The target was a histidine kinase from Rhizobium, or possibly one domain of it: MAQLALPLPTILVVEENAEARAAAVDAITAAGFNVTDASSGDDALRILQVQHDIGLVFTSINMIGNIDGVGLAVRIHRDWPKLAIVMTSAVVALRQSSLPQRCRFLKKPYRLEDAIRCFRLLL

The starting design was a 78-residue minibinder: MSRLLSELRFLNSLPVEGLEEESEEADELIKRVENGGDPKEHIEQIIEIYERMIKENPDAKNVLEQHIRMFKKLKEAQ

Folding the sequences together gives this model.
């Protein structure tokens, strides 16, 4: 990290459960990151279109709405390919040869400190 | 075409534990598209693989249905 005068990247937390979302926001803020949040995949896409300092999207796969978690990840891969993505999943086995360099999965249950560790590695 | 292949590969890179053989089967179909095969035909076959995955692992149904929805969107864009 050689750029001390530039804004820190923002983590976009996408989580429909308000208590889980608030807990993630609190933990990420306490860890020193800028953070914004969305309660749906649609809201996350709207934020990504206007907020250009987002460097990482932290999302649950188990979202409800027009855009689900896999759909959000595909749209980010397509339209913002430099963004890091940390996805949470109850059942995910990753094939290393197919994995994008800036994508990580956290199998549920996970600790927020493990998510924070991923953020530090990707940012 | 490289955009389609990138999206197909990304989608199939999110494998469900225990379904690696099915994921490899889908990779072969993606390879056929890369080699000039008809995208709509091969994506439909990938969807059929994912529908079989649901039968084999009903607990992953919610996640696998998300994959199928995205494969369908990619197929219809062709």
């Amino acid at each position: 990290m050689a750029q001390l005068a530039l804004p820190l990247p923002t983590i976009l937390v996408v989580e429909e459960n308000a208590e889980a979302r608030a807990a993630a926001v609190d933990a990420i803020t306490a860890a020193g990151f800028n953070v914004t949040d969305a309660s749906s995949g649609d809201d996350a896409l709207r934020i990504l279109q206007v907020q250009h300092d987002i460097g990482l999207v932290f999302t649950s796969i188990n979202m409800i709405g027009n855009i689900d978690g896999v759909g959000l990840a595909v749209r980010i891969h397509r339209d913002w390919p430099k963004l890091a993505i940390v996805m949470t999943s109850a059942v995910v086995a990753l094939r290393q040869s197919s994995l994008p360099q800036r994508c990580r999965f956290l199998k549920k249950p996970y600790r927020l400190e493990d998510a924070i560790r991923c953020f530090r590695l990707l940012l | 075409m490289s955009r389609l292949l990138s999206e197909l590969r990304f989608l199939n890179s999110l494998p469900v534990e225990g379904l690696e053989e099915e994921s490899e089967e889908a990779d072969e179909l993606i390879k056929r598209v890369e080699n000039g095969g008809d995208p709509k035909e091969h994506i439909e076959q990938i969807i059929e693989i994912y529908e079989r995955m649901i039968k084999e692992n009903p607990d992953a149904k919610n996640v696998l249905e998300q994959h199928i929805r995205m494969f369908k969107k990619l197929k219809e864009a062709q």

A computer model rated each interface, so structures and outcomes alike are predictions, not measurements.

The site centred on a target helix running from G69 to R78, flanked by loops. From binder helix 1, F10 lay against target A73, V74, H77 and P100, while S6 hydrogen-bonded to target H77 and E7 formed a salt bridge with target R78. From binder helix 4, Q66 hydrogen-bonded to the backbone around the start of the target helix, and R69 paired with target D68. The binder loop after helix 1 ran beside the target loop containing A93.

## Trial 1: F10D/V16L/V63L

The triple change F10D/V16L/V63L ranked far worse than the starting design. Binder F10 had covered a largely nonpolar patch, V16 had grazed target V92 and A93, and V63 had rested on target I61. The variant could not be placed reliably. Replacing an aromatic ring with a short, charged side chain was the likeliest cause, although the three changes were not separated.

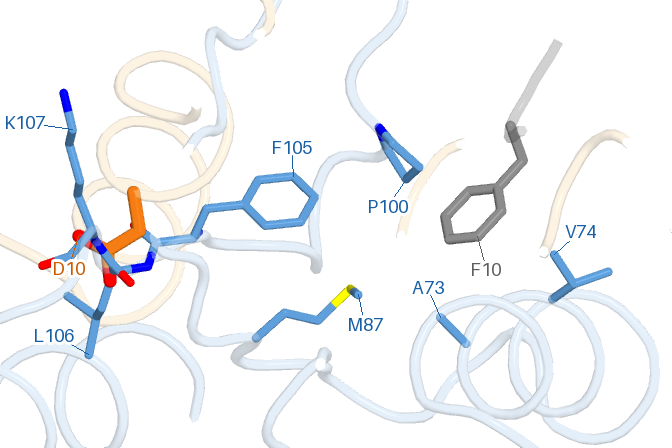
F10D overlaid on the earlier pose, with the old side chain gray, the new one orange and target residues, including A73, V74 and P100, blue. These views use one predicted model apiece and draw its polar contacts as dashes; some don't hold up in repeat predictions, and the text doesn't count them.

## Trial 2: E17K

E17K also came out far behind the starting design in the prediction. Binder E17, in the loop, had lain against target A93, and the lysine variant had no dependable binding geometry. A positive charge may have been unwelcome near target R95 and K107.

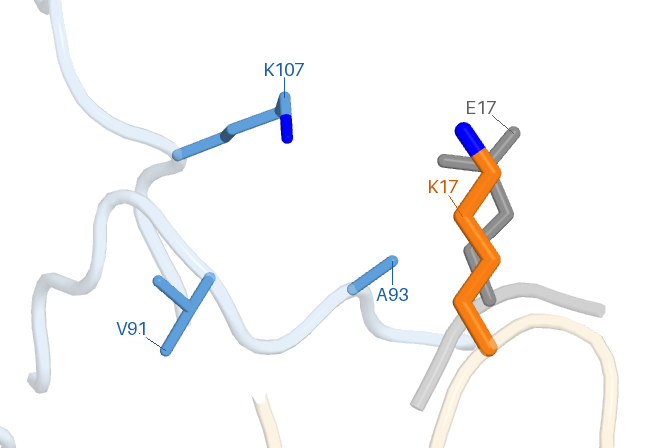
E17K beside target V91, A93 and K107.

## Trial 3: E17S

At the same position, E17S underperformed the starting design in silico. Its placement was again uncertain. Serine added no positive charge, which suggested that the glutamate itself contributed, through its negative charge or its longer reach across target A93.

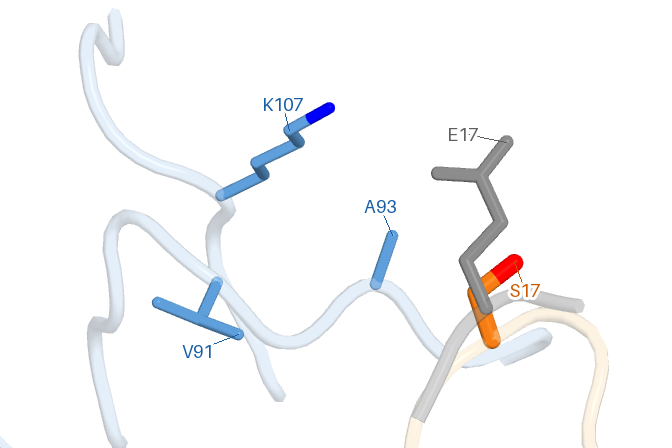
E17S with target V91, A93 and K107.

## Trial 4: L11Y

With L11Y, the binder ranked far worse than the starting design. Its helix 1 leucine had made a nonpolar contact with target V74. No trustworthy complex emerged with tyrosine, whose larger, rigid ring may not have fitted between the helices.

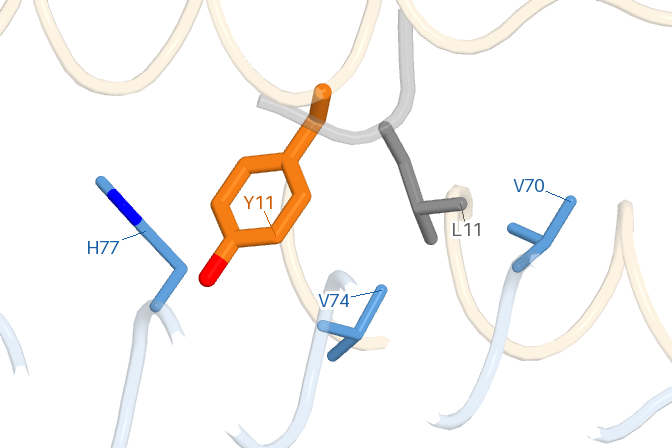
L11Y near target V70, V74 and H77.

## Trial 5: N12M/D27E/Q66R

The combination N12M/D27E/Q66R fell far behind in the prediction, leaving the starting design as the current lead. Binder N12 and D27 had made no persistent target contact, whereas Q66 had hydrogen-bonded to the backbone of target I61, G69 and V70. Suspicion therefore fell on Q66R, but this trial neither isolated it nor gave a reliable structure.

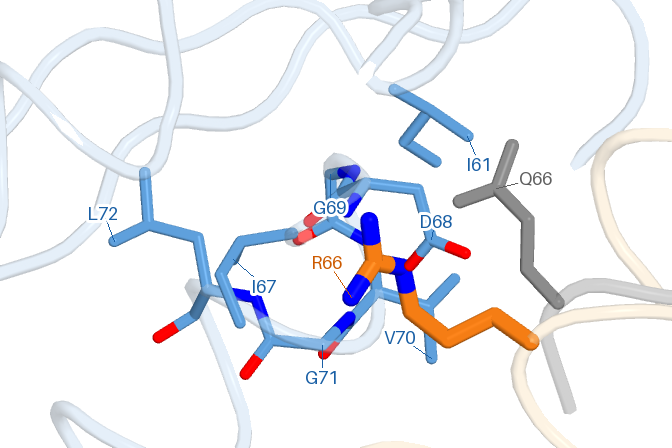
Q66R superimposed on the earlier pose, among target I61, D68, G69 and V70.

## Trial 6: L14M

L14M outperformed the starting design in silico and became the current lead. In the binder loop, leucine had only brushed target V70, while methionine settled against target M87 and L99. Its longer, flexible side chain probably reached nonpolar surface that leucine missed in this version of the loop.

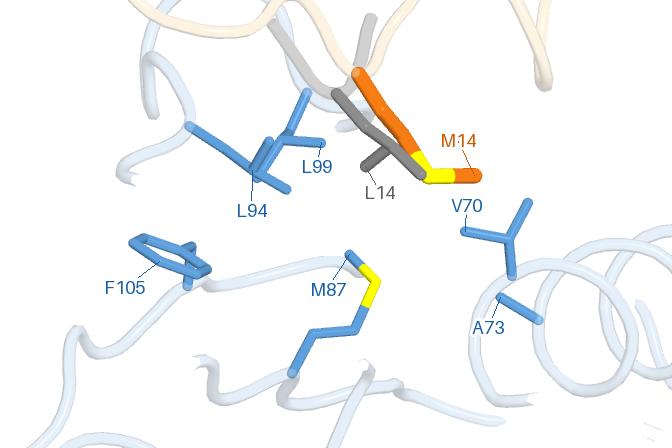
L14M among target V70, M87 and L99.

## Trial 7: F10Y

F10Y ranked far worse than the current lead. The binder's phenylalanine had been surrounded by target A73, V74, H77, P100 and C103, and the tyrosine variant found no convincing position. The only addition was a hydroxyl group, so the pocket probably lacked either room or a hydrogen-bonding partner for it.

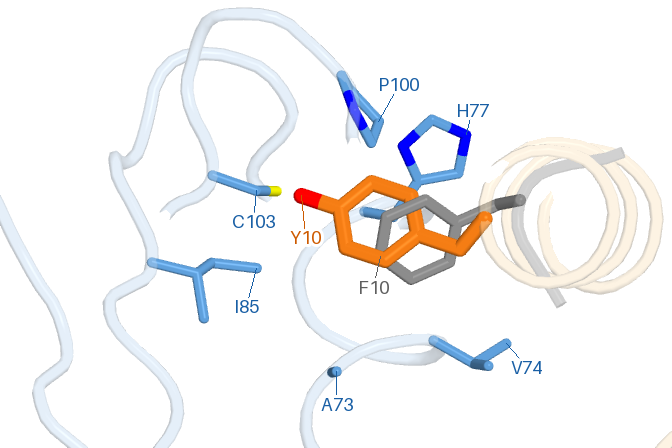
F10Y laid onto the earlier pose, with target A73, V74, H77, P100 and C103.

## Trial 8: M70E

M70E came out ahead in the prediction and joined L14M in the current lead. On binder helix 4, glutamate lay against target G71 and V74, as methionine had. It also brought a negative charge close to target D68, while binder R3 now sat near the similarly charged target R78. Such pairs would ordinarily repel, so the contacts did not explain the gain.

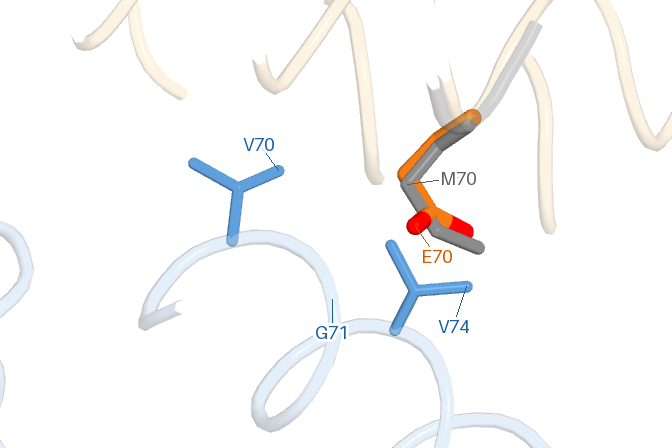
M70E facing target V70, G71 and V74.

## Trial 9: F10S

In silico, F10S greatly underperformed the current lead. The change removed the binder ring that had rested on target A73, V74, H77 and P100, and the resulting complex was uncertain. A small, polar serine presumably left the pocket unfilled.

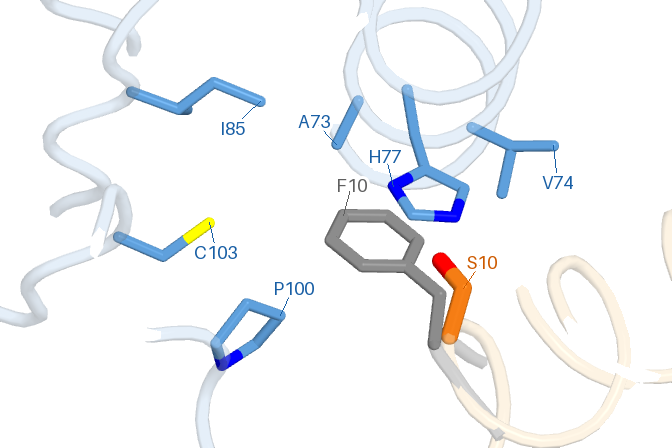
F10S overlaid on the earlier pose, near target A73, V74, H77 and P100.

## Trial 10: Q66R

On its own, Q66R ranked far worse than the current lead. Arginine stayed against target D68 and V70, adding a salt bridge to D68 and a hydrogen bond to the backbone of target M63. Binder S13 also gained contact with target S98. However, glutamine's hydrogen bonds to the backbone of target I61, G69 and V70 were gone. An amide both donates and accepts hydrogen bonds, whereas the arginine side chain only donates, and the new contacts apparently could not compensate.

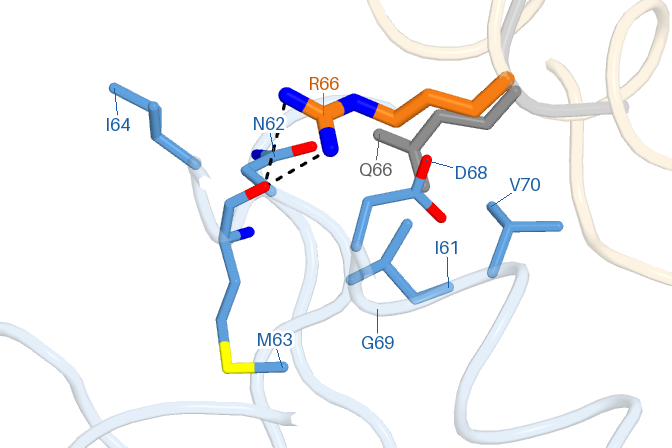
Q66R with target I61, M63, D68, G69 and V70.

## Trial 11: E17R

The prediction put E17R behind the current lead. Where the binder's glutamate had sat against target A93, arginine only skimmed target A93 and R95. Looser packing and the loss of negative charge were plausible causes, consistent with the lysine and serine results.

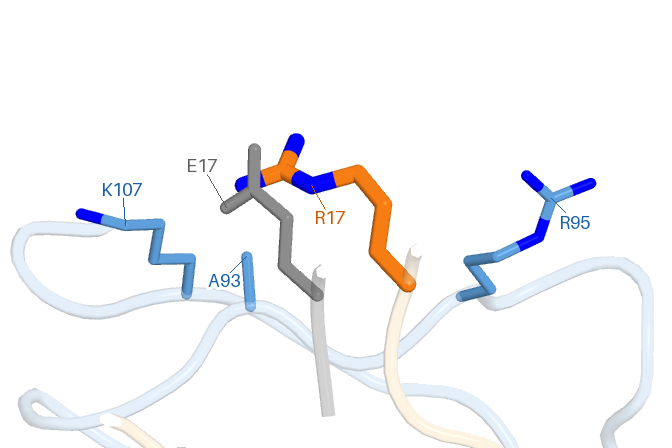
E17R near target A93, R95 and K107.

## Trial 12: E20D

E20D ranked about level with the current lead and was not carried forward. On binder helix 2, glutamate had leaned against target R95, and the shorter aspartate formed a salt bridge with it instead. Water competes strongly for surface charges, which may explain why the exchange brought no clear benefit.

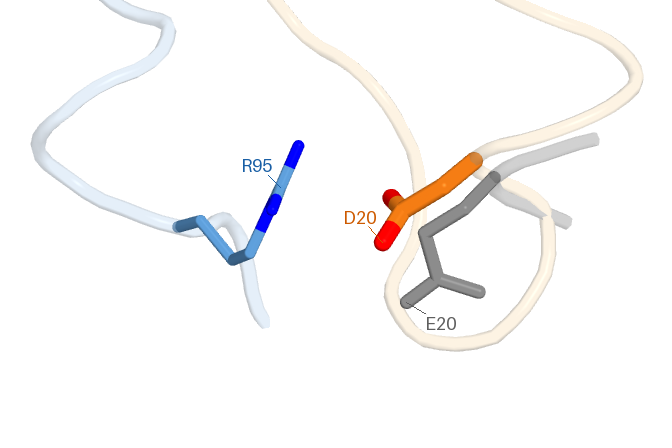
E20D beside target R95.

## Trial 13: R3E/F10W/E70R

R3E/F10W/E70R underperformed the current lead by a wide margin in silico. Binder R3 had been close to target R78, and binder E70 to target D68, so both reversals could in principle have turned repulsion into attraction. Yet the variant had no reliable placement. Tryptophan may have been too bulky for the pocket that held binder F10, though no single change could be blamed.

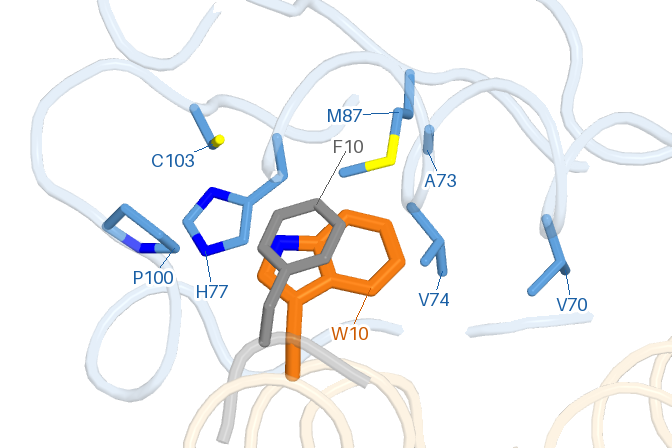
F10W among target A73, V74, H77, M87 and P100.

## Trial 14: Q66K

Q66K came out far behind the current lead in the prediction. Lysine kept the contacts with target D68 and V70, and binder F10 picked up target C103, but the hydrogen bonds from position 66 to the target backbone disappeared. As with arginine, this pointed to the glutamine amide as the feature that mattered.

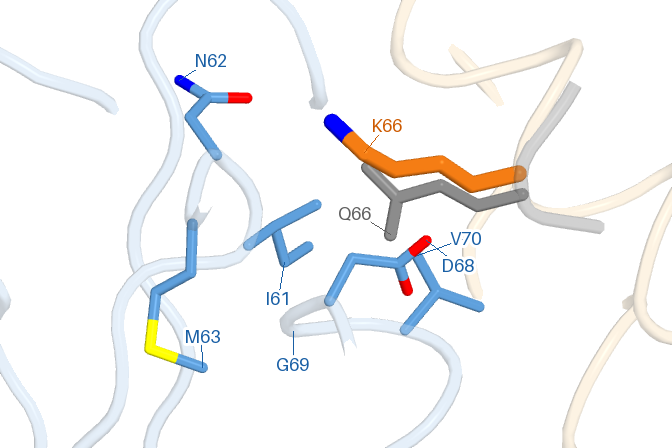
Q66K next to target I61, D68, G69 and V70.

## Trial 15: M14L/P15A/F71Y

M14L/P15A/F71Y ranked far better and became the current lead. The restored binder L14 lay against target M87, as methionine had. Binder P15 had only grazed target V92, A93, R95 and S98, whereas A15 made a backbone-to-backbone hydrogen bond with R95. Neither aromatic residue at binder position 71, on helix 4, touched the target consistently. Elsewhere, binder R3 lost its contact and like-charge pairing with target R78, and binder H67 lost contact with target V70.

Proline restricts the backbone and lacks an amide hydrogen, so alanine may have freed the loop to pair with the target. That remained an inference, because P15A was never tested alone.

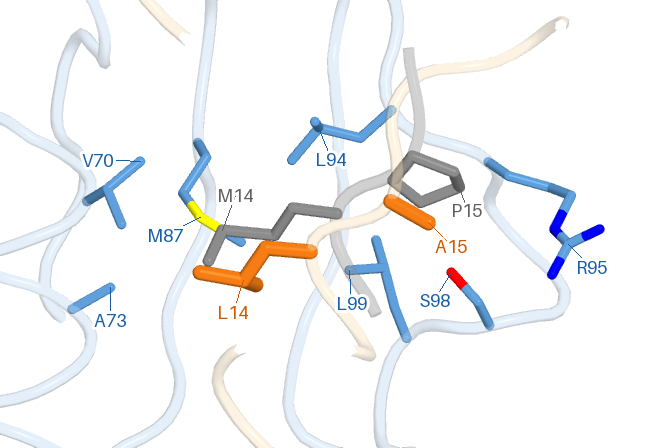
M14L and P15A with target M87, R95, S98 and L99.

## Trial 16: L29A

L29A left the ranking essentially unchanged, and the current lead was kept. Neither leucine nor alanine at this position on binder helix 2 made lasting contact with the target, which fitted the neutral result.

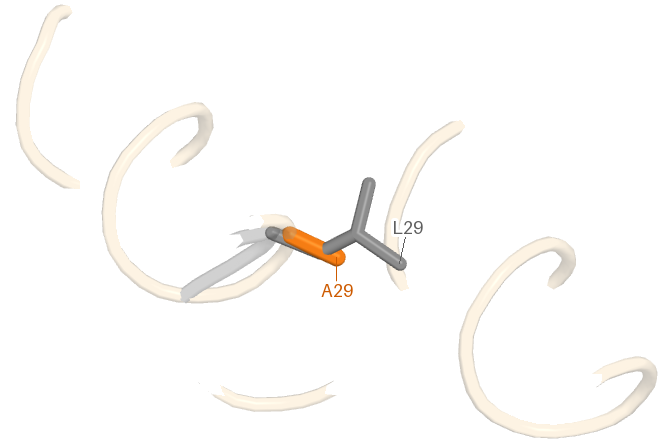
L29A, with no target residue close enough to be drawn.

## What the predictions favored

The best design came from trial 15: MSRLLSELRFLNSLAVEGLEEESEEADELIKRVENGGDPKEHIEQIIEIYERMIKENPDAKNVLEQHIREYKKLKEAQ

It differed from the starting design by P15A/M70E/F71Y, ranked far better, and had a confidently predicted interface.

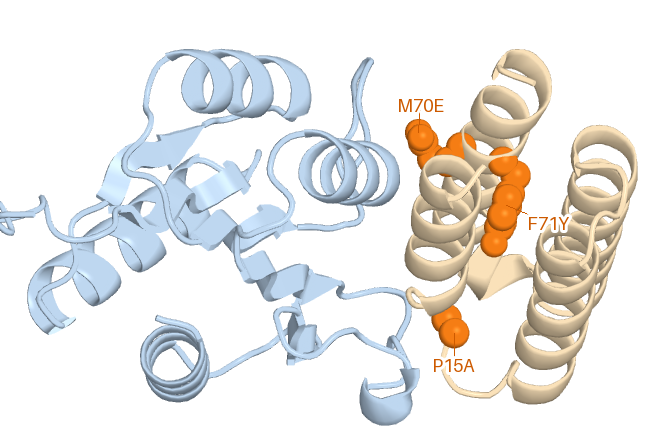
The final complex, with the target pale blue, the binder pale orange and the side chains changed from the start as orange spheres.

The predictions favored two binder anchors: phenylalanine at position 10, in the pocket of target A73, V74, H77, P100 and C103, and glutamine at position 66, bonded to the backbone of target I61, G69 and V70. They also favored a binder loop lying closely along the target, with a nonpolar residue at 14 against target M87, alanine at 15 paired with the backbone of target R95, and glutamate at 17 against target A93. Glutamate was preferred to methionine at binder position 70, for unclear reasons. Binder S6, E7 and R69 met target H77, R78 and D68, respectively, but were never varied.

The changes to avoid, by these predictions, were polar or larger side chains at binder position 10, tyrosine at 11, serine or a positive residue at 17, and a positive residue at 66. Close nonpolar fit and hydrogen bonds to the target backbone appeared to count for more than added salt bridges.